User: The target is the TonB C-terminal domain-containing protein from the Klebsiella/Raoultella group, possibly shown as a single domain: MKIPIILLAVALAGCSARPVNTIKFPDRAYQYGVYGTVHVQYDVSNDGRIENIVVNDDDEGFFTKQIVNDMKHWRLEKGHPKKAQKLIVAFERDRVRAKGGFLEN
The binder is a nanobody, with residues in both chains numbered sequentially from the first one shown: QVQLVESGGGLVQTGDSLRLSCAASGRSLSNSAMGWFRQAPGKERELVAAISGSGDTTYYADFAKGRFTISRDNAKNMLYLRMSSLKPEDTAVYYCAASDDNVISTNREWYDYWGQGTQVTVSS

This is the structural model for those sequences.
Amino acid sequence: MKIPIILLAVALAGCSARPVNTIKFPDRAYQYGVYGTVHVQYDVSNDGRIENIVVNDDDEGFFTKQIVNDMKHWRLEKGHPKKAQKLIVAFERDRVRAKGGFLEN
Amino acid sequence: QVQLVESGGGLVQTGDSLRLSCAASGRSLSNSAMGWFRQAPGKERELVAAISGSGDTTYYADFAKGRFTISRDNAKNMLYLRMSSLKPEDTAVYYCAASDDNVISTNREWYDYWGQGTQVTVSS
């Protein structure tokens, strides 16, 4: 009996592709069933990097480190710096959802 | 090891101004977010204001907007809070805080280093 090679190849290809400009649900928050909405403000530098992050409404402290670490890997269009961009990140039971930024549901 | 020492607290009257200072030592904090927190008796420590490492980005709690100004002097490794139009509700111990990261957060647990606090008391 042969295990389908297609399942293995799809899993490797799909799992290795990183979606652009995402925020993941933190493992500890998910494990403890902690949900919430966090307000983030940020700047975009001329080289498309995220700077000057301000995190608000993370009262229990479960989300800030994940947000900061993920946003440090964001890459945006070079040559279009922006100030005081706002992002609302909702950590929900089944997904991470965001408004105002570059994230999709 | 980073150490933070606050100064400038005291007893003042309603409507007065006061400037708090925080001297940092151990290493330069020019790439670290810093902030002022306060704690009134029986209340949790709450953010008053925070500032990015460069000083370009600031955050103020609603009660502080228009009355308080946060600033820093990276050459001297100093953080400041100018408080004006003081009210009895501003009575608290004020703490200087710093993070290893250049990220502002309203959550006190984000900050890695804390001063001992300086008492501000505003009389009627």
């Amino acid at each position: 009996m042969k295990i389908p090679i297609i399942l293995l190849a799809v899993a490797l290809a799909g799992c290795s592709a990183r979606p652009v400009n995402t925020i993941k649900f933190p493992d500890r928050a998910y494990q403890y069933g902690v949900y919430g909405t966090v307000h983030v403000q940020y700047d975009v530098s001329n080289d498309g990097r995220i700077e000057n992050i301000v995190v608000n409404d993370d009262d229990e402290g479960f989300f800030t480190k994940q947000i900061v670490n993920d946003m440090k890997h964001w890459r945006l269009e070079k040559g279009h710096p922006k100030k005081a961009q706002k992002l609302i990140v909702a950590f929900e039971r089944d997904r991470v959802r965001a408004k105002g930024g570059f994230l999709e549901n | 090891q980073v150490q933070l020492v606050e100064s400038g607290g005291g007893l003042v009257q309603t409507g007065d101004s006061l400037r708090l200072s925080c001297a940092a030592s151990g290493r330069s904090l020019s790439n670290s977010a810093m902030g002022w927190f306060r704690q009134a008796p029986g209340k949790e420590r709450e953010l008053v204001a925070a500032i990015s490492g460069s000083g370009d980005t600031t955050y103020y709690a609603d009660f502080a907007k228009g009355r308080f100004t946060i600033s820093r002097d990276n050459a001297k490794n100093m953080l400041y809070l100018r408080m004006s139009s003081l009210k009895p509700e501003d009575t608290a111990v004020y703490y200087c805080a710093a993070s290893d990261d250049n990220v502002i957060s309203t959550n006190r647990e984000w900050y890695d280093y804390w001063g001992q606090g300086t008492q501000v008391t505003v009389s009627s």
The structures are modelled, and the outcomes come from computed interface scores, not from measured binding. What happens with the first mutation, glutamate in place of Thr57 in CDR2?

Expert: The modelled interface deteriorates greatly, so the starting sequence remains the working design. The binder's Thr57 rests against the target's Asn52. With glutamate, the model no longer settles on a reliable arrangement, so no new contacts can be read. A likely reason is that a larger, charged side chain suits this spot less well than compact threonine.

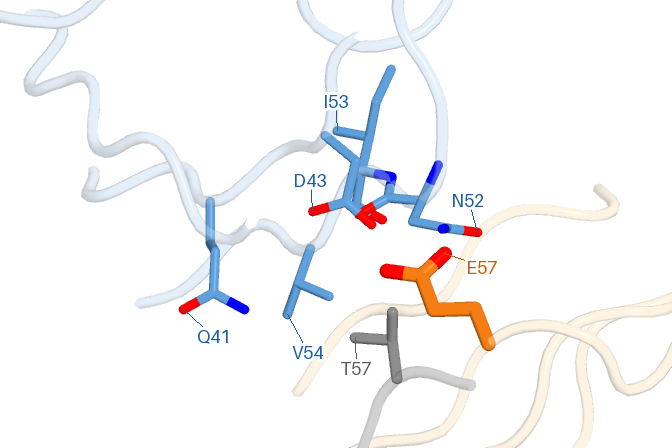
Glutamate in place of Thr57, with the old side chain gray, the new one orange and target residues, including Asn52 and Ile53, blue. Here and below, any dashes link polar atoms that lie close in one sampled model; the discussion ignores those that don't recur across predictions.

User: The next step moves to CDR3, with tyrosine in place of Val103. What does Val103 do, and how does the mutation fare?

Expert: It is predicted to be strongly harmful, and the working design is unchanged. Val103 sits against two greasy target residues, Ile53 and Val68. The tyrosine version has no dependable predicted placement. Tyrosine is much bulkier than valine and carries a polar hydroxyl, which probably makes it a poor match for this small hydrophobic contact.

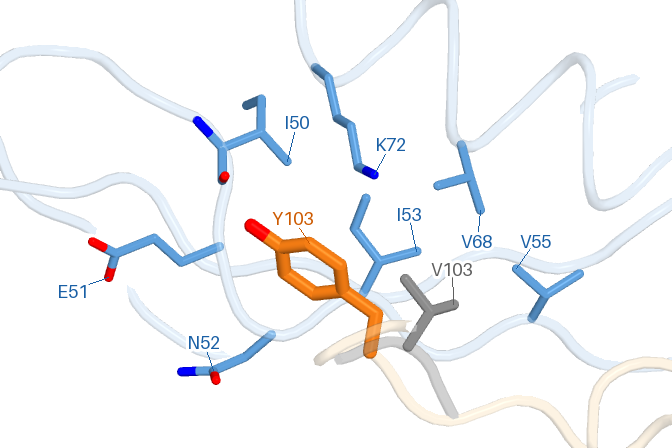
Tyrosine in place of Val103, laid onto the earlier design's pose, near the target's Ile53, Val68 and Lys72.

User: What about its neighbour in CDR3, with valine in place of Ile104?

Expert: This scores far below the working design, which stays as it is. Ile104 does two jobs: its backbone hydrogen-bonds with the backbones of the target's Ile53 and Val55, and its side chain lies against the target's Val54. Valine also has a backbone and is also hydrophobic, yet confidence in the interface is lost. The inference is that valine's slightly smaller side chain fills the space by Val54 less well.

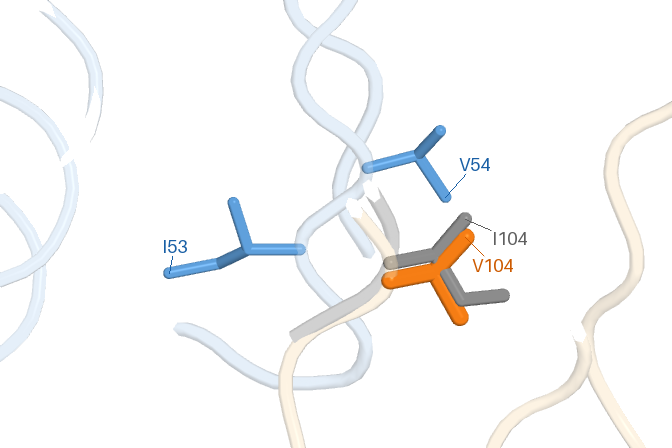
Valine in place of Ile104, beside the target's Ile53 and Val54.

User: The next mutation is glutamate in place of Asp101 in CDR3. Both are acidic, so does the swap matter?

Expert: It comes out ahead in the prediction, and Glu101 joins the working design. Asp101 forms a salt bridge with the target's Lys72, and glutamate keeps it. The listed contact is therefore the same before and after, and does not itself explain the gain. Glutamate is one carbon longer, which may let it meet the lysine more comfortably.

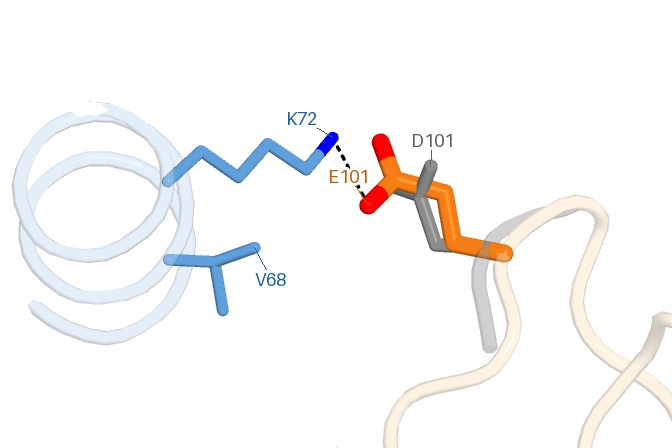
Glutamate in place of Asp101, facing the target's Lys72 and Val68.

User: Now two mutations come together: isoleucine in place of Ser52 in CDR2, and methionine in place of Ile104 in CDR3.

Expert: The pair is predicted to be highly deleterious, so neither is carried forward. Ser52 has only a slight contact with the target's Asn52, while Ile104 has the backbone hydrogen bonds and the contact with Val54. Neither new residue has a reliable predicted position. Methionine is hydrophobic but shaped differently from isoleucine, which may cost fit at Val54. Still, this step cannot divide the blame between the two.

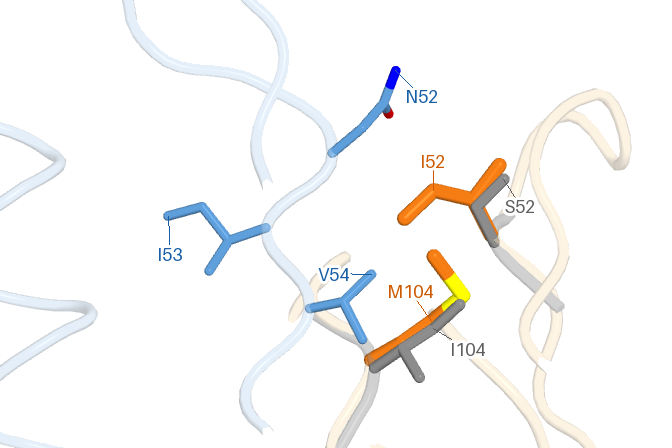
Isoleucine in place of Ser52 and methionine in place of Ile104, near the target's Asn52, Ile53 and Val54.

User: At the far end of CDR3, tyrosine replaces Trp110. Is one aromatic as good as another here?

Expert: Not in the prediction: the mutation falls far behind, and the working design keeps tryptophan. Trp110 lies across the target's Thr64, Lys65 and Val68, all on one helix. With tyrosine, the model gives no trustworthy interface. Tyrosine is aromatic too, but smaller, so it probably covers less of that helix.

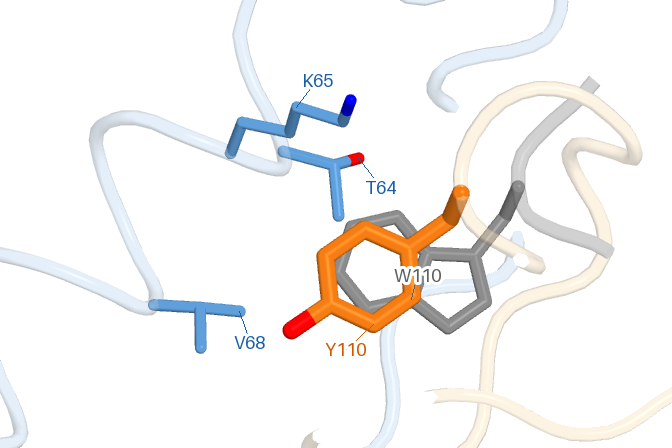
Tyrosine in place of Trp110, against the target's Thr64, Lys65 and Val68.

User: The target has a run of acidic residues, Asp57 to Glu60. What does lysine in place of Asn107 in CDR3 do there?

Expert: The modelled interface deteriorates sharply, and Asn107 stays. Its side chain hydrogen-bonds to the backbone of the target's Asp58 and Asp59. Lysine's positive charge might seem suited to those acids, but the predicted arrangement is lost. Its long side chain is probably hard to fit where the shorter asparagine sits.

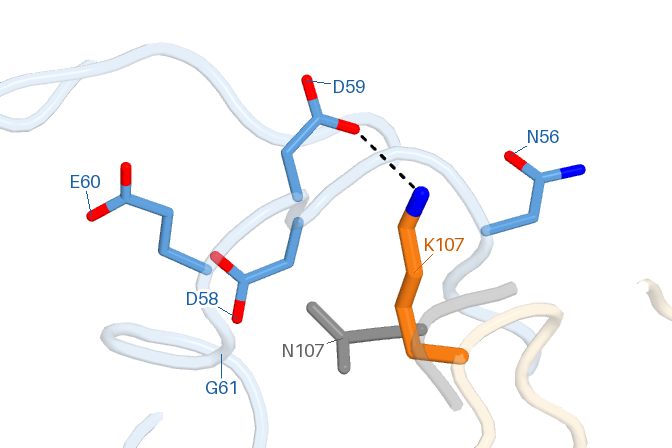
Lysine in place of Asn107, near the target's Asp58, Asp59 and Glu60.

User: And histidine in place of Thr106, the residue just before it?

Expert: It is predicted to be very harmful, leaving the working design unchanged. Thr106 pairs backbone to backbone with the target's Val55, and also hydrogen-bonds to and touches the target's Asn56. None of this can be confirmed with histidine, because the model finds no firm pose. The bulkier ring is a plausible cause in such a closely engaged stretch.

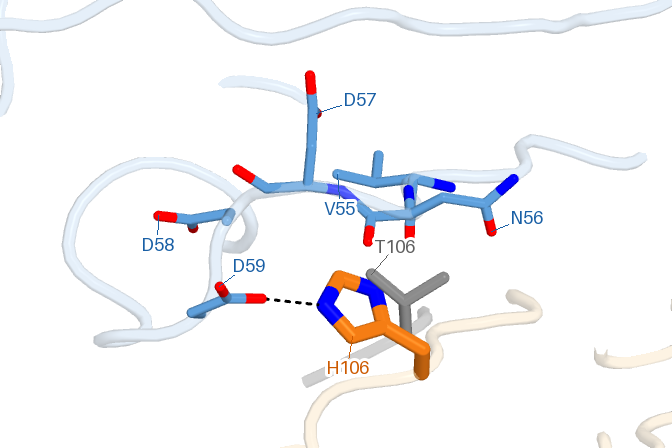
Histidine in place of Thr106, near the target's Val55, Asn56 and Asp58.

User: The next step puts aspartate in place of Ser99, near the start of CDR3. Does this residue meet the target?

Expert: It has no lasting contact with the target, before or after, yet the mutation scores above the working design and is carried forward. The contacts do not explain the improvement. The added negative charge could be mildly attracted to the target's lysines from a distance, but that is only a guess.

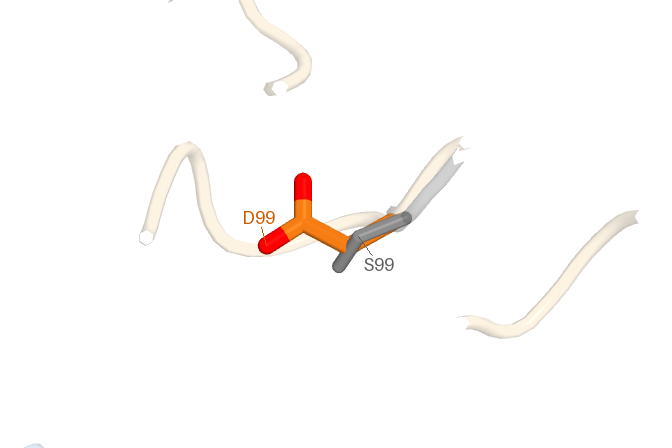
Aspartate in place of Ser99, with no target residue close enough to be drawn.

User: Another pair follows, both in CDR3: serine in place of Ile104 and tyrosine in place of Trp110.

Expert: Together they come out far behind in the prediction, and both are dropped. Ile104 still holds its place by the target's Val54, and Trp110 still covers Thr64, Lys65 and Val68. The pair swaps a hydrophobic side chain for a small polar one and a large aromatic for a smaller one, which probably weakens both contacts. Tyrosine at 110 also fails alone, whereas serine at 104 is seen only in this pair.

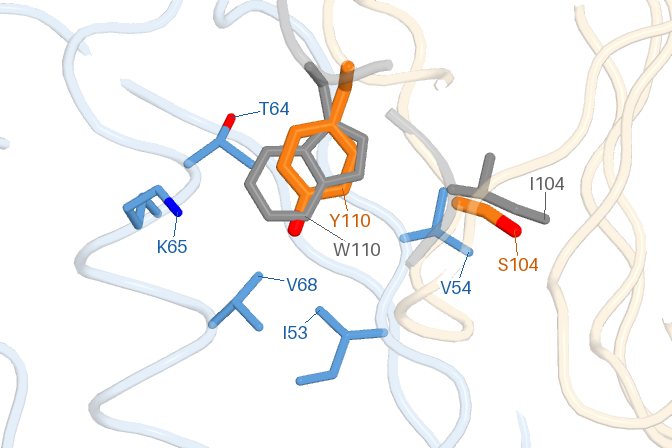
Serine in place of Ile104 and tyrosine in place of Trp110, near the target's Val54, Thr64 and Val68.

User: The next pair spans two loops: tryptophan in place of Gly53 in CDR2, and serine in place of Asn107 in CDR3.

Expert: The modelled interface improves greatly, and both mutations enter the working design. Trp53 has no lasting contact with the target, and neither did Gly53. At 107, the hydrogen bonds to the backbone of the target's Asp58 and Asp59 disappear, though serine still touches Asp58.

Other contacts shift. The binder's Asn102 now hydrogen-bonds to the target's Asn52, and Ser105 both touches and hydrogen-bonds to Thr64. In exchange, Tyr59 leaves Val54, Glu101 gives up a salt bridge with Lys65 while keeping the one with Lys72, and Thr106 loses its hydrogen bond to Asn56. The new CDR3 contacts may account for part of the gain, but nothing here separates the two mutations, so neither earns the credit alone.

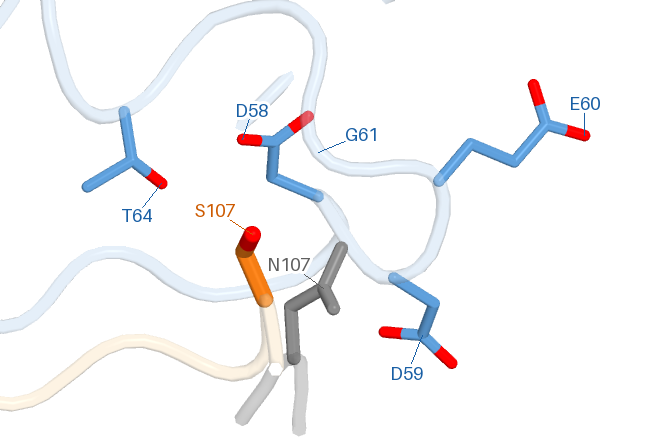
Serine in place of Asn107, near the target's Asp58, Asp59 and Thr64.

User: With serine now at 107, what does arginine in place of Ser107 do beside those acids?

Expert: It is predicted to be severely deleterious, so Ser107 remains. Serine's contact with the target's Asp58 is modest, and arginine offers an opposite charge, but no reliable pose results. As with lysine in the earlier background, the likely problem is a long side chain where a short one fits.

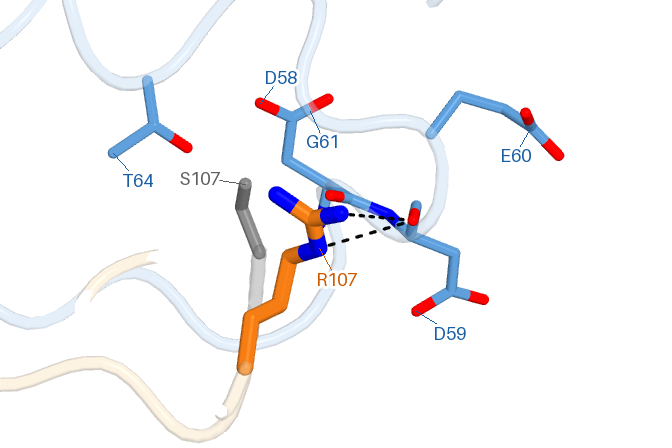
Arginine in place of Ser107, near the target's Asp58, Asp59 and Glu60.

User: Tyrosine in place of Val103 comes up again, now in the changed background. Does the new setting alter the result?

Expert: No, it again scores far below the working design, and valine stays. Val103 still nestles against the target's Ile53 and Val68, and tyrosine again leaves the interface unresolved. The same inference holds: the side chain is too large and too polar for this contact.

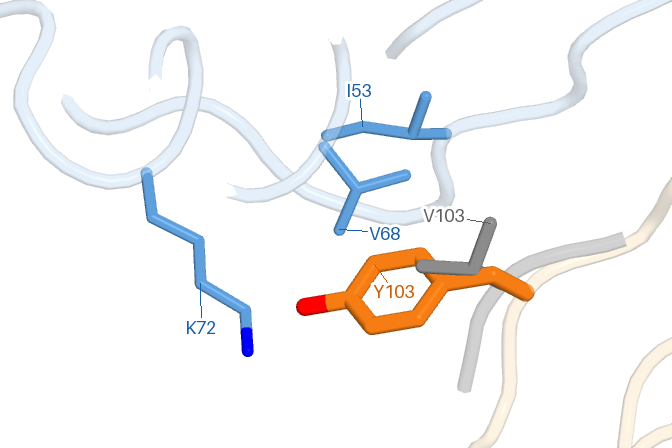
Tyrosine in place of Val103 in the updated design, near the target's Ile53, Val68 and Lys72.

User: Back in CDR2, what does leucine in place of Tyr59 do?

Expert: It is predicted to be neutral, so the working design keeps tyrosine. Tyr59 touches the target's Asn56, while leucine touches both Asn56 and Val54. The binder's Arg108 also gains a hydrogen bond to the backbone of the target's Asp59. These extras bring no clear predicted advantage, which suggests that this position can be filled by either an aromatic or an aliphatic side chain.

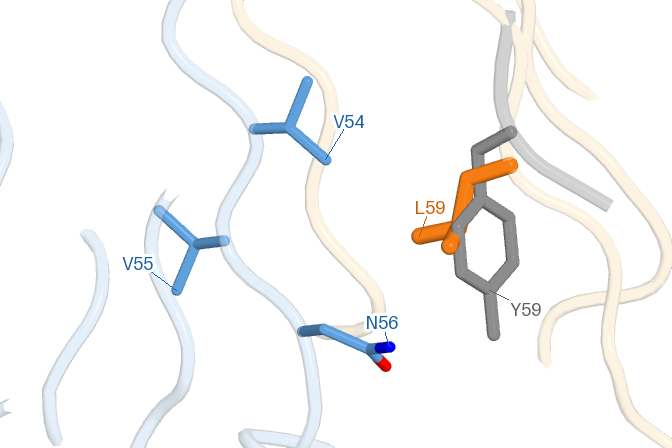
Leucine in place of Tyr59, near the target's Val54, Val55 and Asn56.

User: And threonine in place of Ser105 in CDR3, a residue that now meets the target's Thr64?

Expert: The mutation looks harmless in the prediction, with no real change, and serine stays in the working design. Threonine keeps both the hydrogen bond and the contact with Thr64, and adds a hydrogen bond to the backbone of the target's Val55. Elsewhere, Tyr59 gains a hydrogen bond to Asn56 and Glu109 touches Gly61, but Ser107 loses Asp58. The two residues share a hydroxyl, which probably explains why they are interchangeable here.

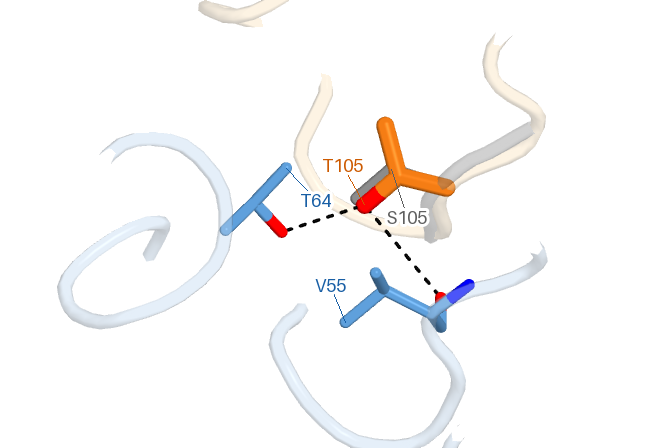
Threonine in place of Ser105, near the target's Val55 and Thr64.

User: Next is valine in place of Asn102, also in CDR3.

Expert: The modelled interface deteriorates badly, and Asn102 is kept. It hydrogen-bonds to the target's Asn52, a contact that appeared with the Trp53 and Ser107 pair. Valine is similar in size, but its side chain cannot hydrogen-bond, which is the probable reason the predicted interface falls apart.

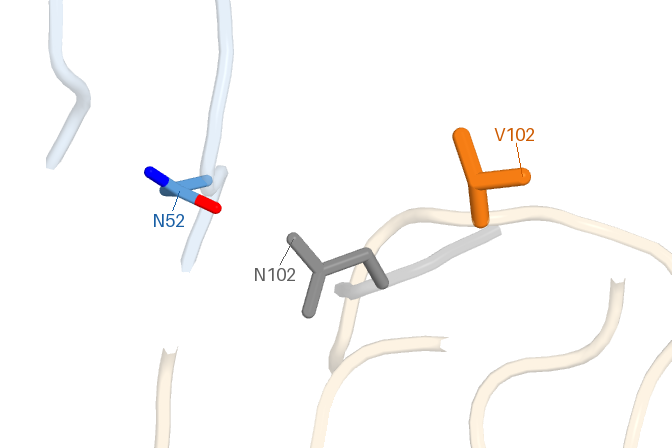
Valine in place of Asn102, facing the target's Asn52.

User: Which design stands at the end, and what does it teach about this target?

Expert: The overall best carries Trp53, Asp99, Glu101 and Ser107, and is predicted to be far better than the start: QVQLVESGGGLVQTGDSLRLSCAASGRSLSNSAMGWFRQAPGKERELVAAISWSGDTTYYADFAKGRFTISRDNAKNMLYLRMSSLKPEDTAVYYCAADDENVISTSREWYDYWGQGTQVTVSS

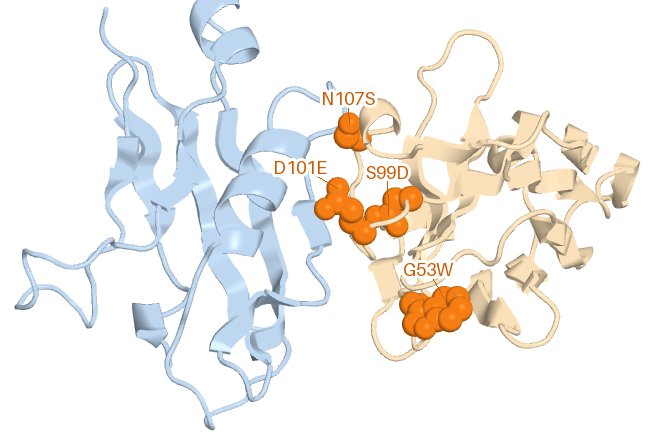
The whole final complex, with the target pale blue, the binder pale orange and the side chains that differ from the start as orange spheres.

The predictions favor a binder that works mainly through CDR3. Its centre needs a compact hydrophobic residue at 103, where valine meets Ile53 and Val68 and tyrosine fails twice. Isoleucine is favored at 104, beside Val54. Valine fails there alone, while methionine and serine fail only alongside other mutations. At 110, tryptophan is favored over tyrosine for covering the helix at Thr64, Lys65 and Val68.

Around that core, polar residues need to match their partners. An acid at 101 pairs with Lys72, with glutamate preferred to aspartate. Asparagine at 102 reaches Asn52, serine or threonine at 105 suits Thr64, and threonine at 106 is preferred to histidine. Near Asp58, position 107 favors a short side chain; lysine and arginine both fail despite the acidic surroundings. Serine's own benefit there is unproven, because it arrives with Trp53.

In CDR2, threonine at 57 is preferred to glutamate, while 59 accepts tyrosine or leucine. Aspartate at 99 helps in the prediction without touching the target, for reasons the contacts do not show. Above all, avoid bulk in the tight CDR3 contacts, and do not assume that opposite charge alone will make a side chain fit.